Side-chain replacements in a nanobody against a Bacteroidota N-acetyltransferase

The target is an N-acetyltransferase family protein from Bacteroidota.

Target sequence: MKIRAATEKDLEAINNIYNQVIPYEMSTADMVPFTMEERLQWYKAYDRSSYPVFVADTGDEMAGYFSFSPYRPRRMAMRYTAEISYFIDENYRGRGTGSALMEHAINKAPEYKFKTLIAILLAHNEASIRLLEKFGFREWGRMPGVADFNGKERDHLYYGIRLRMG

Starting nanobody, numbered sequentially rather than by an antibody scheme: QVQLQESGGGLVQAGGSLRLSCKASGIILSYLINTWYRQAPGKERELVALILTSGLTVTVDSVKGRFTISRDNVQNTVYLEMNNLKPEDTAVYYCNALNVRTDPDYWGQGTQVTVSS

Computed backbone of the complex, before any changes:
Amino acid sequence: MKIRAATEKDLEAINNIYNQVIPYEMSTADMVPFTMEERLQWYKAYDRSSYPVFVADTGDEMAGYFSFSPYRPRRMAMRYTAEISYFIDENYRGRGTGSALMEHAINKAPEYKFKTLIAILLAHNEASIRLLEKFGFREWGRMPGVADFNGKERDHLYYGIRLRMG
Amino acid sequence: QVQLQESGGGLVQAGGSLRLSCKASGIILSYLINTWYRQAPGKERELVALILTSGLTVTVDSVKGRFTISRDNVQNTVYLEMNNLKPEDTAVYYCNALNVRTDPDYWGQGTQVTVSS
Repeated sequence: MKIRAATEKDLEAINNIYNQVIPYEMSTADMVPFTMEERLQWYKAYDRSSYPVFVADTGDEMAGYFSFSPYRPRRMAMRYTAEISYFIDENYRGRGTGSALMEHAINKAPEYKFKTLIAILLAHNEASIRLLEKFGFREWGRMPGVADFNGKERDHLYYGIRLRMG
Repeated sequence: QVQLQESGGGLVQAGGSLRLSCKASGIILSYLINTWYRQAPGKERELVALILTSGLTVTVDSVKGRFTISRDNVQNTVYLEMNNLKPEDTAVYYCNALNVRTDPDYWGQGTQVTVSS
């Protein structure tokens, strides 16, 4: 398994992985699958030389992906803070893929000048919380009831980490 | 056979300093994520600091500015320098080495740090 930067040729596999998690109401607040047109727009929303997407490539299929995005686009004071997102193919969960993507992305973050990483996630996503805490992320905030899954209100958590070169 | 051997723990008065060491044999620490954890009596084990293969470090807020993780790749040893120690730092400190692509991570036996008031 090789971790590498994504290209546009990877977007179908990225979209398939993302759309797998929507029915579970656990890993995303999106409720409707993304089309390939929407996925391309997502990919082009930010300069990927500055906000990379990394993929876990097994040679035969994609096991997962990890993306950086601006925490607050066009807010100059916040330019060194990135939001992170990551998703693992259902057939590769529990096999260290999430840890490998996270390790690679955090190792690369200084090259993109990121000093602070923020993950925003649903509070009941215990697997994602455990992964974040393994890498030193801590809960910095909780937004009560901001997601509504047809009457089921869910909290958002803000998990954060400050990076330093030793 | 893989071994992680912690040393440097002990009894120290508040405001004092200790340096913990974790020497590895049978593995190369610079290829792995190296983490110090601690566990106080009756508490869950918690991450204190980690160092990645790149040398990038992460330190939790409760010890930021007081604790520093480092690695000597020639000696195959990870350190935790602990300054301005407080009674709440009292715990068993564990060295951990993790390869994210292989079987379970490796743990040391732990070393006791006791900070008296």

All structures and binding effects here are computed predictions, not laboratory measurements.

Round 1. What does L56E do, trading a leucine in the nanobody's CDR2 loop for a negatively charged glutamate?

Result: It is predicted to diminish binding. Neither the starting design nor this variant can be placed reliably on the target, so there are no trustworthy contacts to explain the difference. The starting design remains the running best.

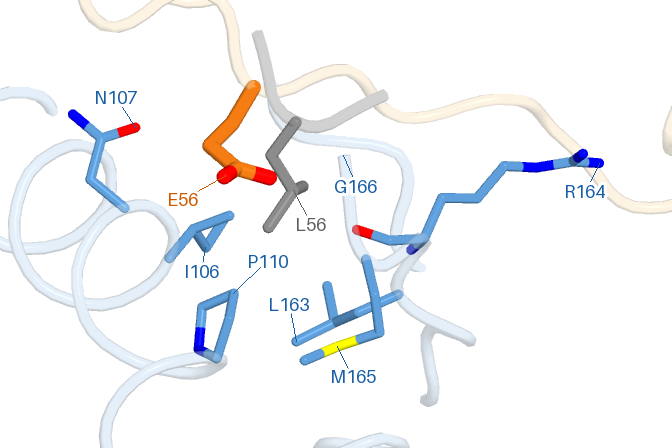
L56E, with the old side chain in gray, the new one in orange and target residues including Ile106, Pro110 and Leu163 in blue. Dashes in these pictures mark polar contacts in a single prediction; only those that persist from model to model count as bonds in the text.

Round 2. How does L56N fare, putting a short, uncharged amide at the same position?

Result: This variant is a poorer predicted binder than the start. Its position on the target is again uncertain, but asparagine is neutral, so negative charge cannot account for both losses at position 56.

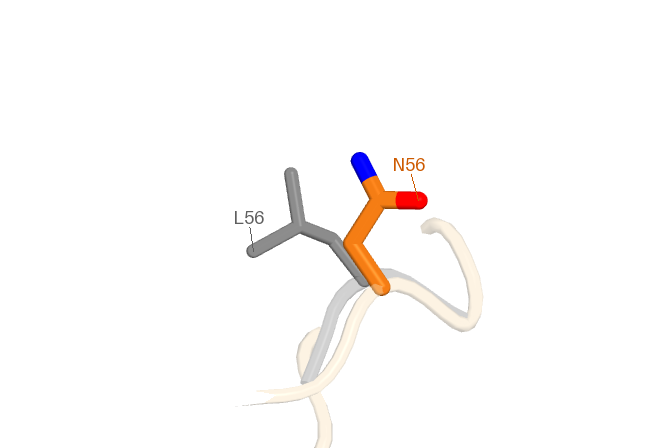
L56N, with the old binder laid onto the new pose and no target residue near enough to draw.

Round 3. What happens with V100G, which removes a side chain from the nanobody's CDR3 loop?

Result: The design is inferior by the score, and Val100 stays. Glycine gives up hydrophobic surface and makes a loop more flexible. Either could matter, though without a dependable model of the complex the cause remains open.

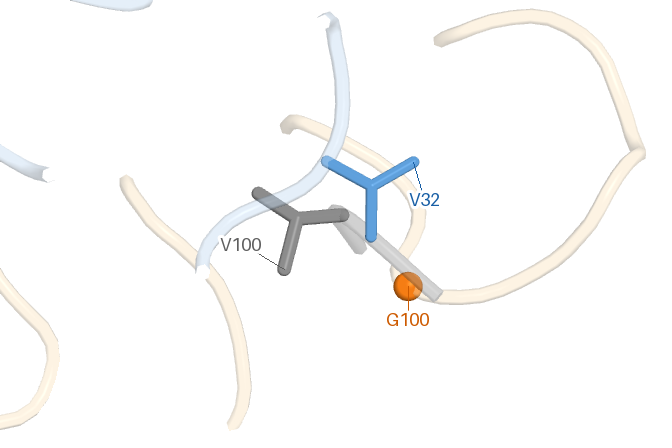
V100G and target Val32, with the old binder laid onto the new pose.

Round 4. Back in CDR2, what is the effect of L56Q, whose amide reaches one carbon farther than asparagine's?

Result: Predicted binding diminishes, and the nanobody still has no settled placement. Glutamate, asparagine and glutamine all trail leucine, which suggests that position 56 prefers a hydrophobic side chain.

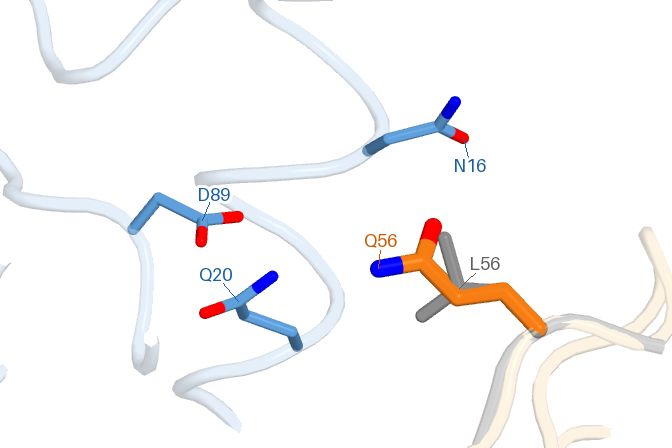
L56Q with target Asn16, Gln20 and Asp89, the old binder superimposed on the new pose.

Round 5. What about G55D, which gives the neighboring CDR2 position an acidic side chain?

Result: It makes a poorer predicted binder, leaving the starting design as the running best. Aspartate adds charge and restricts the backbone more than glycine does, but the modelled complex is too uncertain to show whether either is responsible.

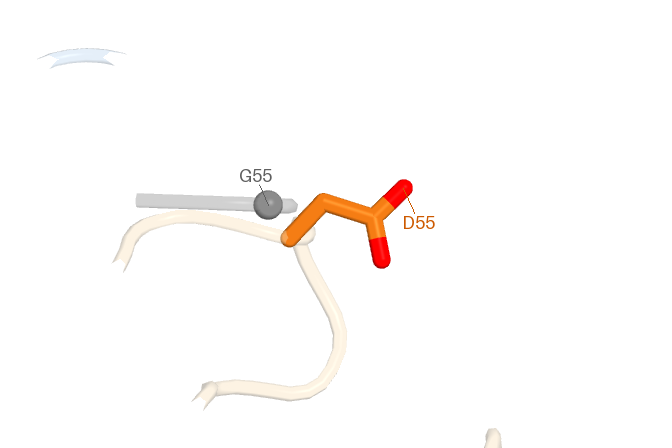
G55D, with no target residue close enough to appear.

Round 6. How do T53R and L56F perform together, bringing an arginine and an aromatic ring into CDR2?

Result: The pair is predicted to boost binding, and both replacements enter the running best. The nanobody now has a well-defined place on the target. Its Arg53 forms a salt bridge with Glu103 on a target helix, while its Phe56 rests against target Ile106, Pro110 and Leu163. A positive charge meets an acid and a ring meets a hydrophobic patch, so both are plausible contributors, but this round cannot divide the credit.

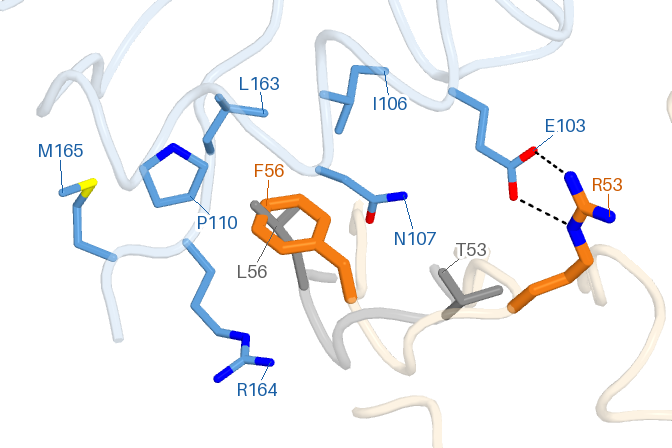
T53R and L56F among target residues including Glu103, Ile106, Pro110 and Leu163.

Round 7. What follows from combining L50G and F56Y, removing one CDR2 side chain and adding a hydroxyl to another?

Result: The variant is a far poorer predicted binder and is set aside. In the running best, nanobody Leu50 lies against target Phe135 and Phe56 covers the hydrophobic patch; the variant loses its reliable placement altogether. Glycine may leave a cavity, or the tyrosine hydroxyl may sit badly in nonpolar surroundings. Neither replacement is tested alone.

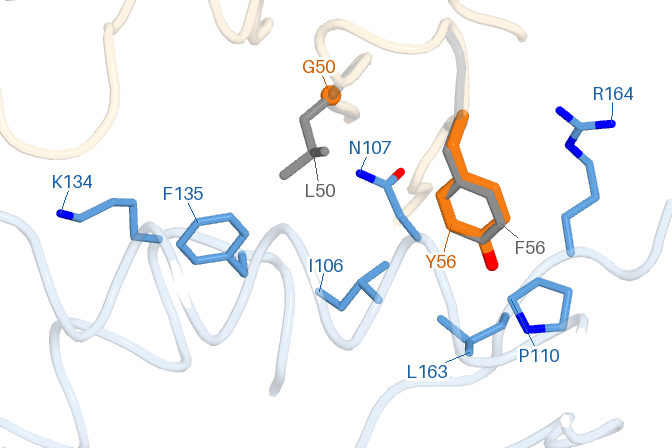
L50G and F56Y laid onto the earlier design's pose, with target residues including Ile106, Pro110, Phe135 and Leu163.

Round 8. What does R101N do, exchanging a long, positive CDR3 side chain for a short, neutral one?

Result: It is superior by the score and is carried forward. Nanobody Arg101 only grazes target Met1 and Arg95, and Asn101 keeps just a faint contact with Arg95. Removing a positive charge near a target arginine may ease repulsion, although such marginal contacts make this a tentative reading.

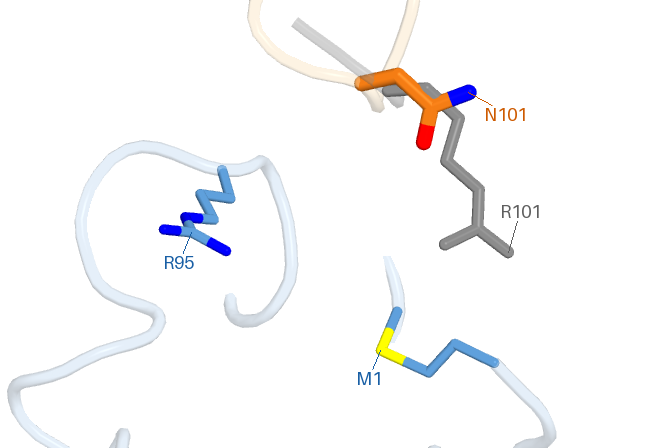
R101N beside target Met1 and Arg95.

Round 9. How does the design respond to F56V, which keeps this CDR2 position hydrophobic but makes it smaller?

Result: The replacement is predicted to diminish binding, so Phe56 stays. In the running best the ring reaches target Ile106 and Pro110, whereas valine meets the polar Asn107 instead. Nanobody Lys64 also ends up near target Arg162, bringing like charges together. Hydrophobicity alone seems insufficient here: the side chain probably needs the reach to cover the patch.

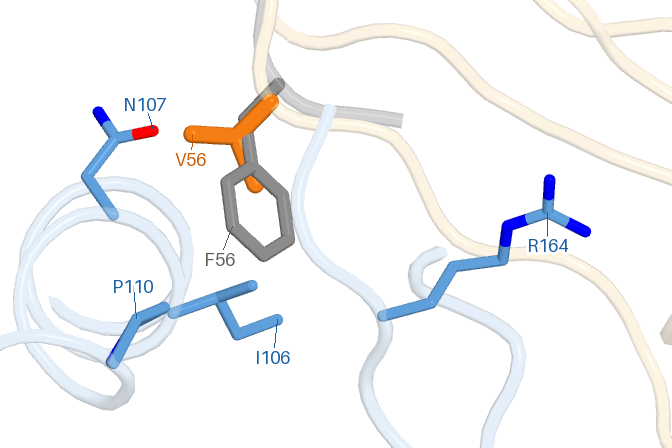
F56V with target Ile106, Asn107, Pro110 and Arg164.

Round 10. What comes of P104E, replacing a rigid proline in CDR3 with glutamate?

Result: This is a far better predicted binder, and it becomes the running best. Neither Pro104 nor Glu104 makes a consistent contact with the target. The new contacts appear nearby in the loop: nanobody Val100 settles against target Ala100, and nanobody Asp103 meets target Gly96 and hydrogen bonds to target Ser99. The effect therefore looks indirect, perhaps because releasing proline's backbone constraint lets CDR3 fit the surface more closely.

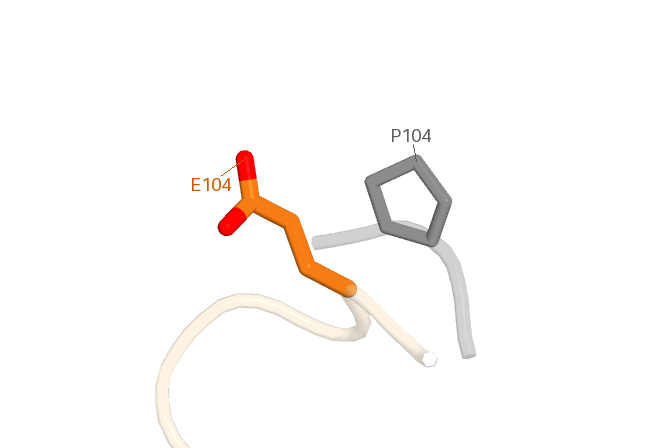
P104E, with no target residue within drawing distance.

Round 11. What is the effect of I33V, which shortens a CDR1 side chain by one carbon?

Result: Predicted binding gets a boost, and Val33 joins the running best. Ile33 contacts target Glu103 and Phe135, while valine keeps only Glu103. Losing a contact does not by itself explain the improvement, though the smaller residue might leave its neighbors more room to fit.

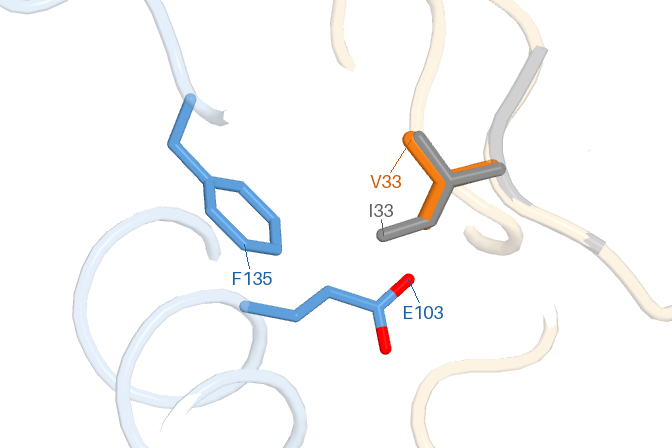
I33V next to target Glu103 and Phe135.

Round 12. How does L52H fare, placing a polar ring in CDR2?

Result: It is far inferior by the score, and leucine is retained. Nanobody Leu52 nestles among target Glu103, Ile106 and Phe135, and with histidine the complex no longer has a dependable arrangement. A flat, polar ring is probably a poor match for a largely nonpolar space that accommodates branched leucine.

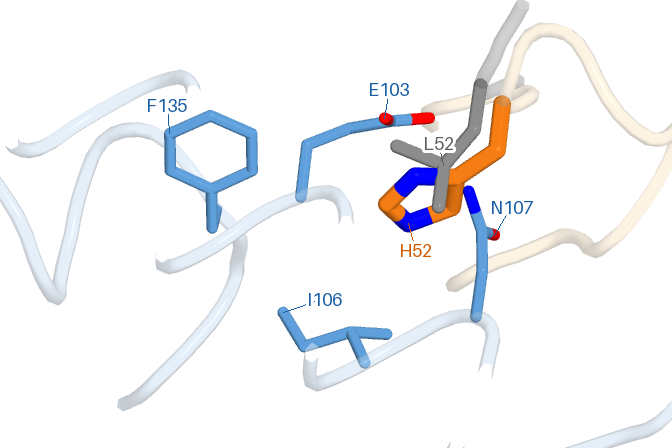
L52H with target Glu103, Ile106, Asn107 and Phe135.

Round 13. One position along, what happens when R53W swaps arginine for tryptophan?

Result: Binding is predicted to diminish sharply, so Arg53 stays. The arginine engages target Glu103 through a salt bridge, a backbone hydrogen bond and close packing, whereas the tryptophan variant cannot be positioned with any certainty. Tryptophan offers no positive charge, and its rigid bulk may be hard to fit where a flexible chain lies.

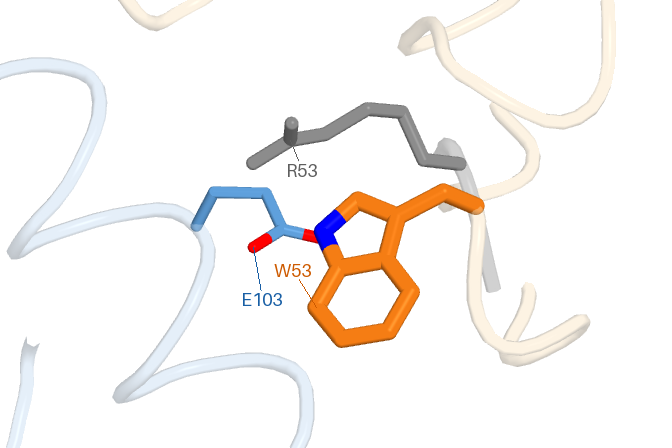
R53W beside target Glu103.

Round 14. What do R53T and N101E do together, restoring the original CDR2 threonine and adding an acid to CDR3?

Result: They give a poorer predicted binder, and neither is kept. Thr53 preserves the packing and backbone hydrogen bond with target Glu103, but a hydrogen bond takes the place of the salt bridge. Nanobody Glu101, like Asn101, only skims the target around Arg95 and Gly96, and nanobody Leu52 gains a contact with target Asn107. The lost salt bridge is a plausible cause, though its effect cannot be separated from that of N101E.

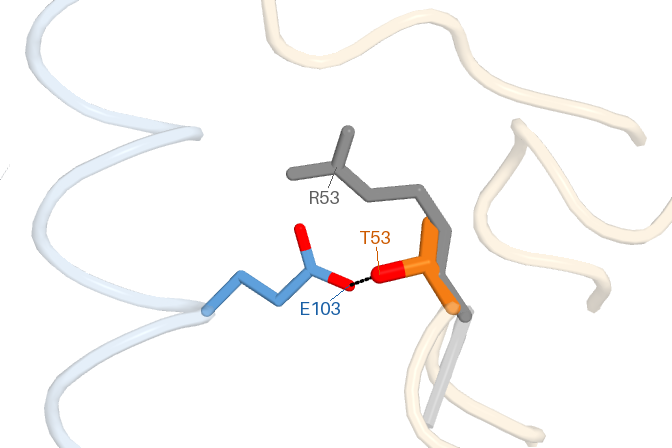
R53T with target Glu103.

Round 15. What about D103T, turning an aspartate in the nanobody's CDR3 into a neutral, branched threonine?

Result: The variant is far inferior by the score, and the running best is unchanged. Nanobody Asp103 lies against target Gly96, hydrogen bonds to that residue's backbone and to Ser99, and forms a salt bridge with target Lys134. Threonine exchanges all of this for a touch on target Gly94, and a new contact between nanobody Leu52 and target Asn107 does not compensate. The site appears to suit a carboxylate, which can accept hydrogen bonds while pairing with a positive charge.

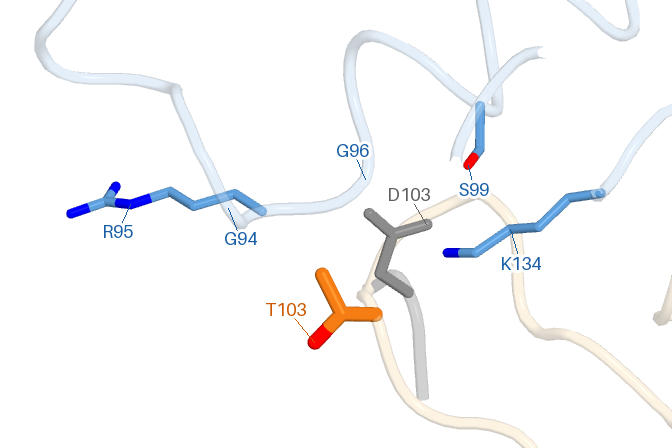
D103T among target Gly94, Arg95, Gly96, Ser99 and Lys134.

Round 16. How does L98F perform, enlarging a CDR3 leucine into an aromatic residue?

Result: Predicted binding is essentially unchanged, and Leu98 stays. Phenylalanine keeps leucine's contact with target Lys134 and adds Phe135. Meanwhile, target Glu103 gains a contact with nanobody Val100 and loses one with nanobody Val33. The interface seems to absorb the ring by rearranging, with no net benefit.

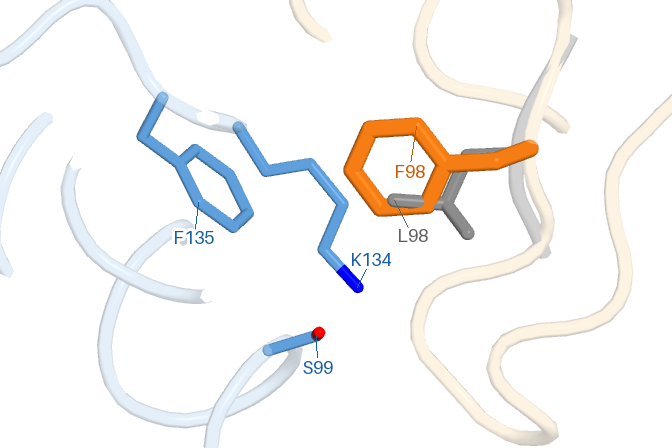
L98F with target Ser99, Lys134 and Phe135.

Round 17. What does the same exchange do in CDR2, as L52F?

Result: It yields a far poorer predicted binder. Phe52 retains leucine's contacts with target Glu103, Ile106 and Phe135, and both it and nanobody Phe56 now reach target Asn107. These added contacts do not explain the drop. Since histidine and phenylalanine both fare badly at position 52, the shape or bulk of a ring is a likelier shared problem than polarity.

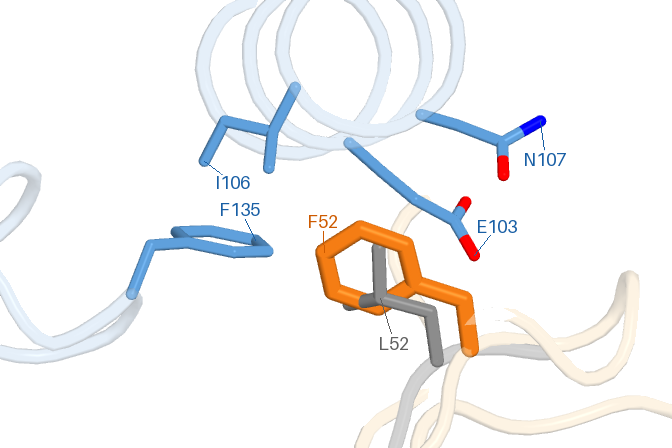
L52F among target Glu103, Ile106, Asn107 and Phe135.

The best design overall is the one from round 11, carrying I33V, T53R, L56F, R101N and P104E. It is a far better predicted binder than the start, and its interface is modelled with confidence.

Final sequence: QVQLQESGGGLVQAGGSLRLSCKASGIILSYLVNTWYRQAPGKERELVALILRSGFTVTVDSVKGRFTISRDNVQNTVYLEMNNLKPEDTAVYYCNALNVNTDEDYWGQGTQVTVSS

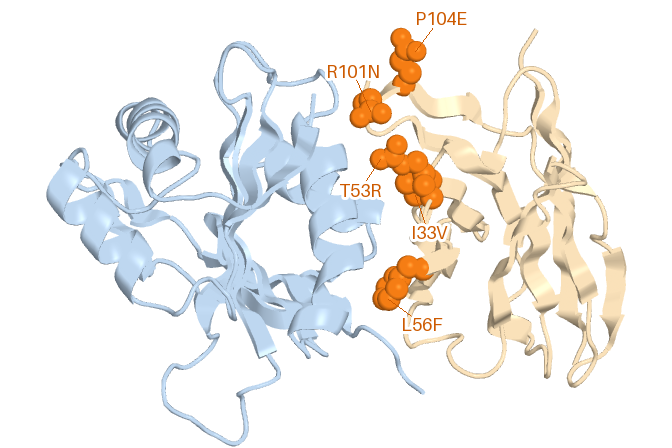
The whole final complex, with the target in pale blue, the nanobody in pale orange and side chains that differ from the start as orange spheres.

Against this target, the predictions favor a hydrophobic CDR2 surface supported by well-placed charges. At nanobody position 52 they prefer leucine, fitted among target Glu103, Ile106 and Phe135. At position 56 they favor a large nonpolar side chain, with phenylalanine covering target Ile106, Pro110 and Leu163. Nanobody Leu50, Val58 and the framework residue Leu47 extend this surface onto target Phe135, Ile161 and Gly136, respectively, and nanobody Ser54 hydrogen bonds to target Asn107, although none of these is varied alone.

The favored charges are an arginine at nanobody position 53, facing target Glu103, and an aspartate at nanobody position 103, linking target Gly96, Ser99 and Lys134. Around them, the best design has compact valines at 33 and 100, a neutral asparagine at 101, and glutamate in place of proline at 104, where the benefit seems to come through the loop. Position 98 accepts leucine or phenylalanine about equally.

The predictions argue against rings at nanobody position 52, tryptophan at 53, small or polar residues at 56, aspartate at 55, glycine at 100 and threonine at 103. They favor side chains whose shape and charge match the site, and extra contact alone is no assurance of better predicted binding.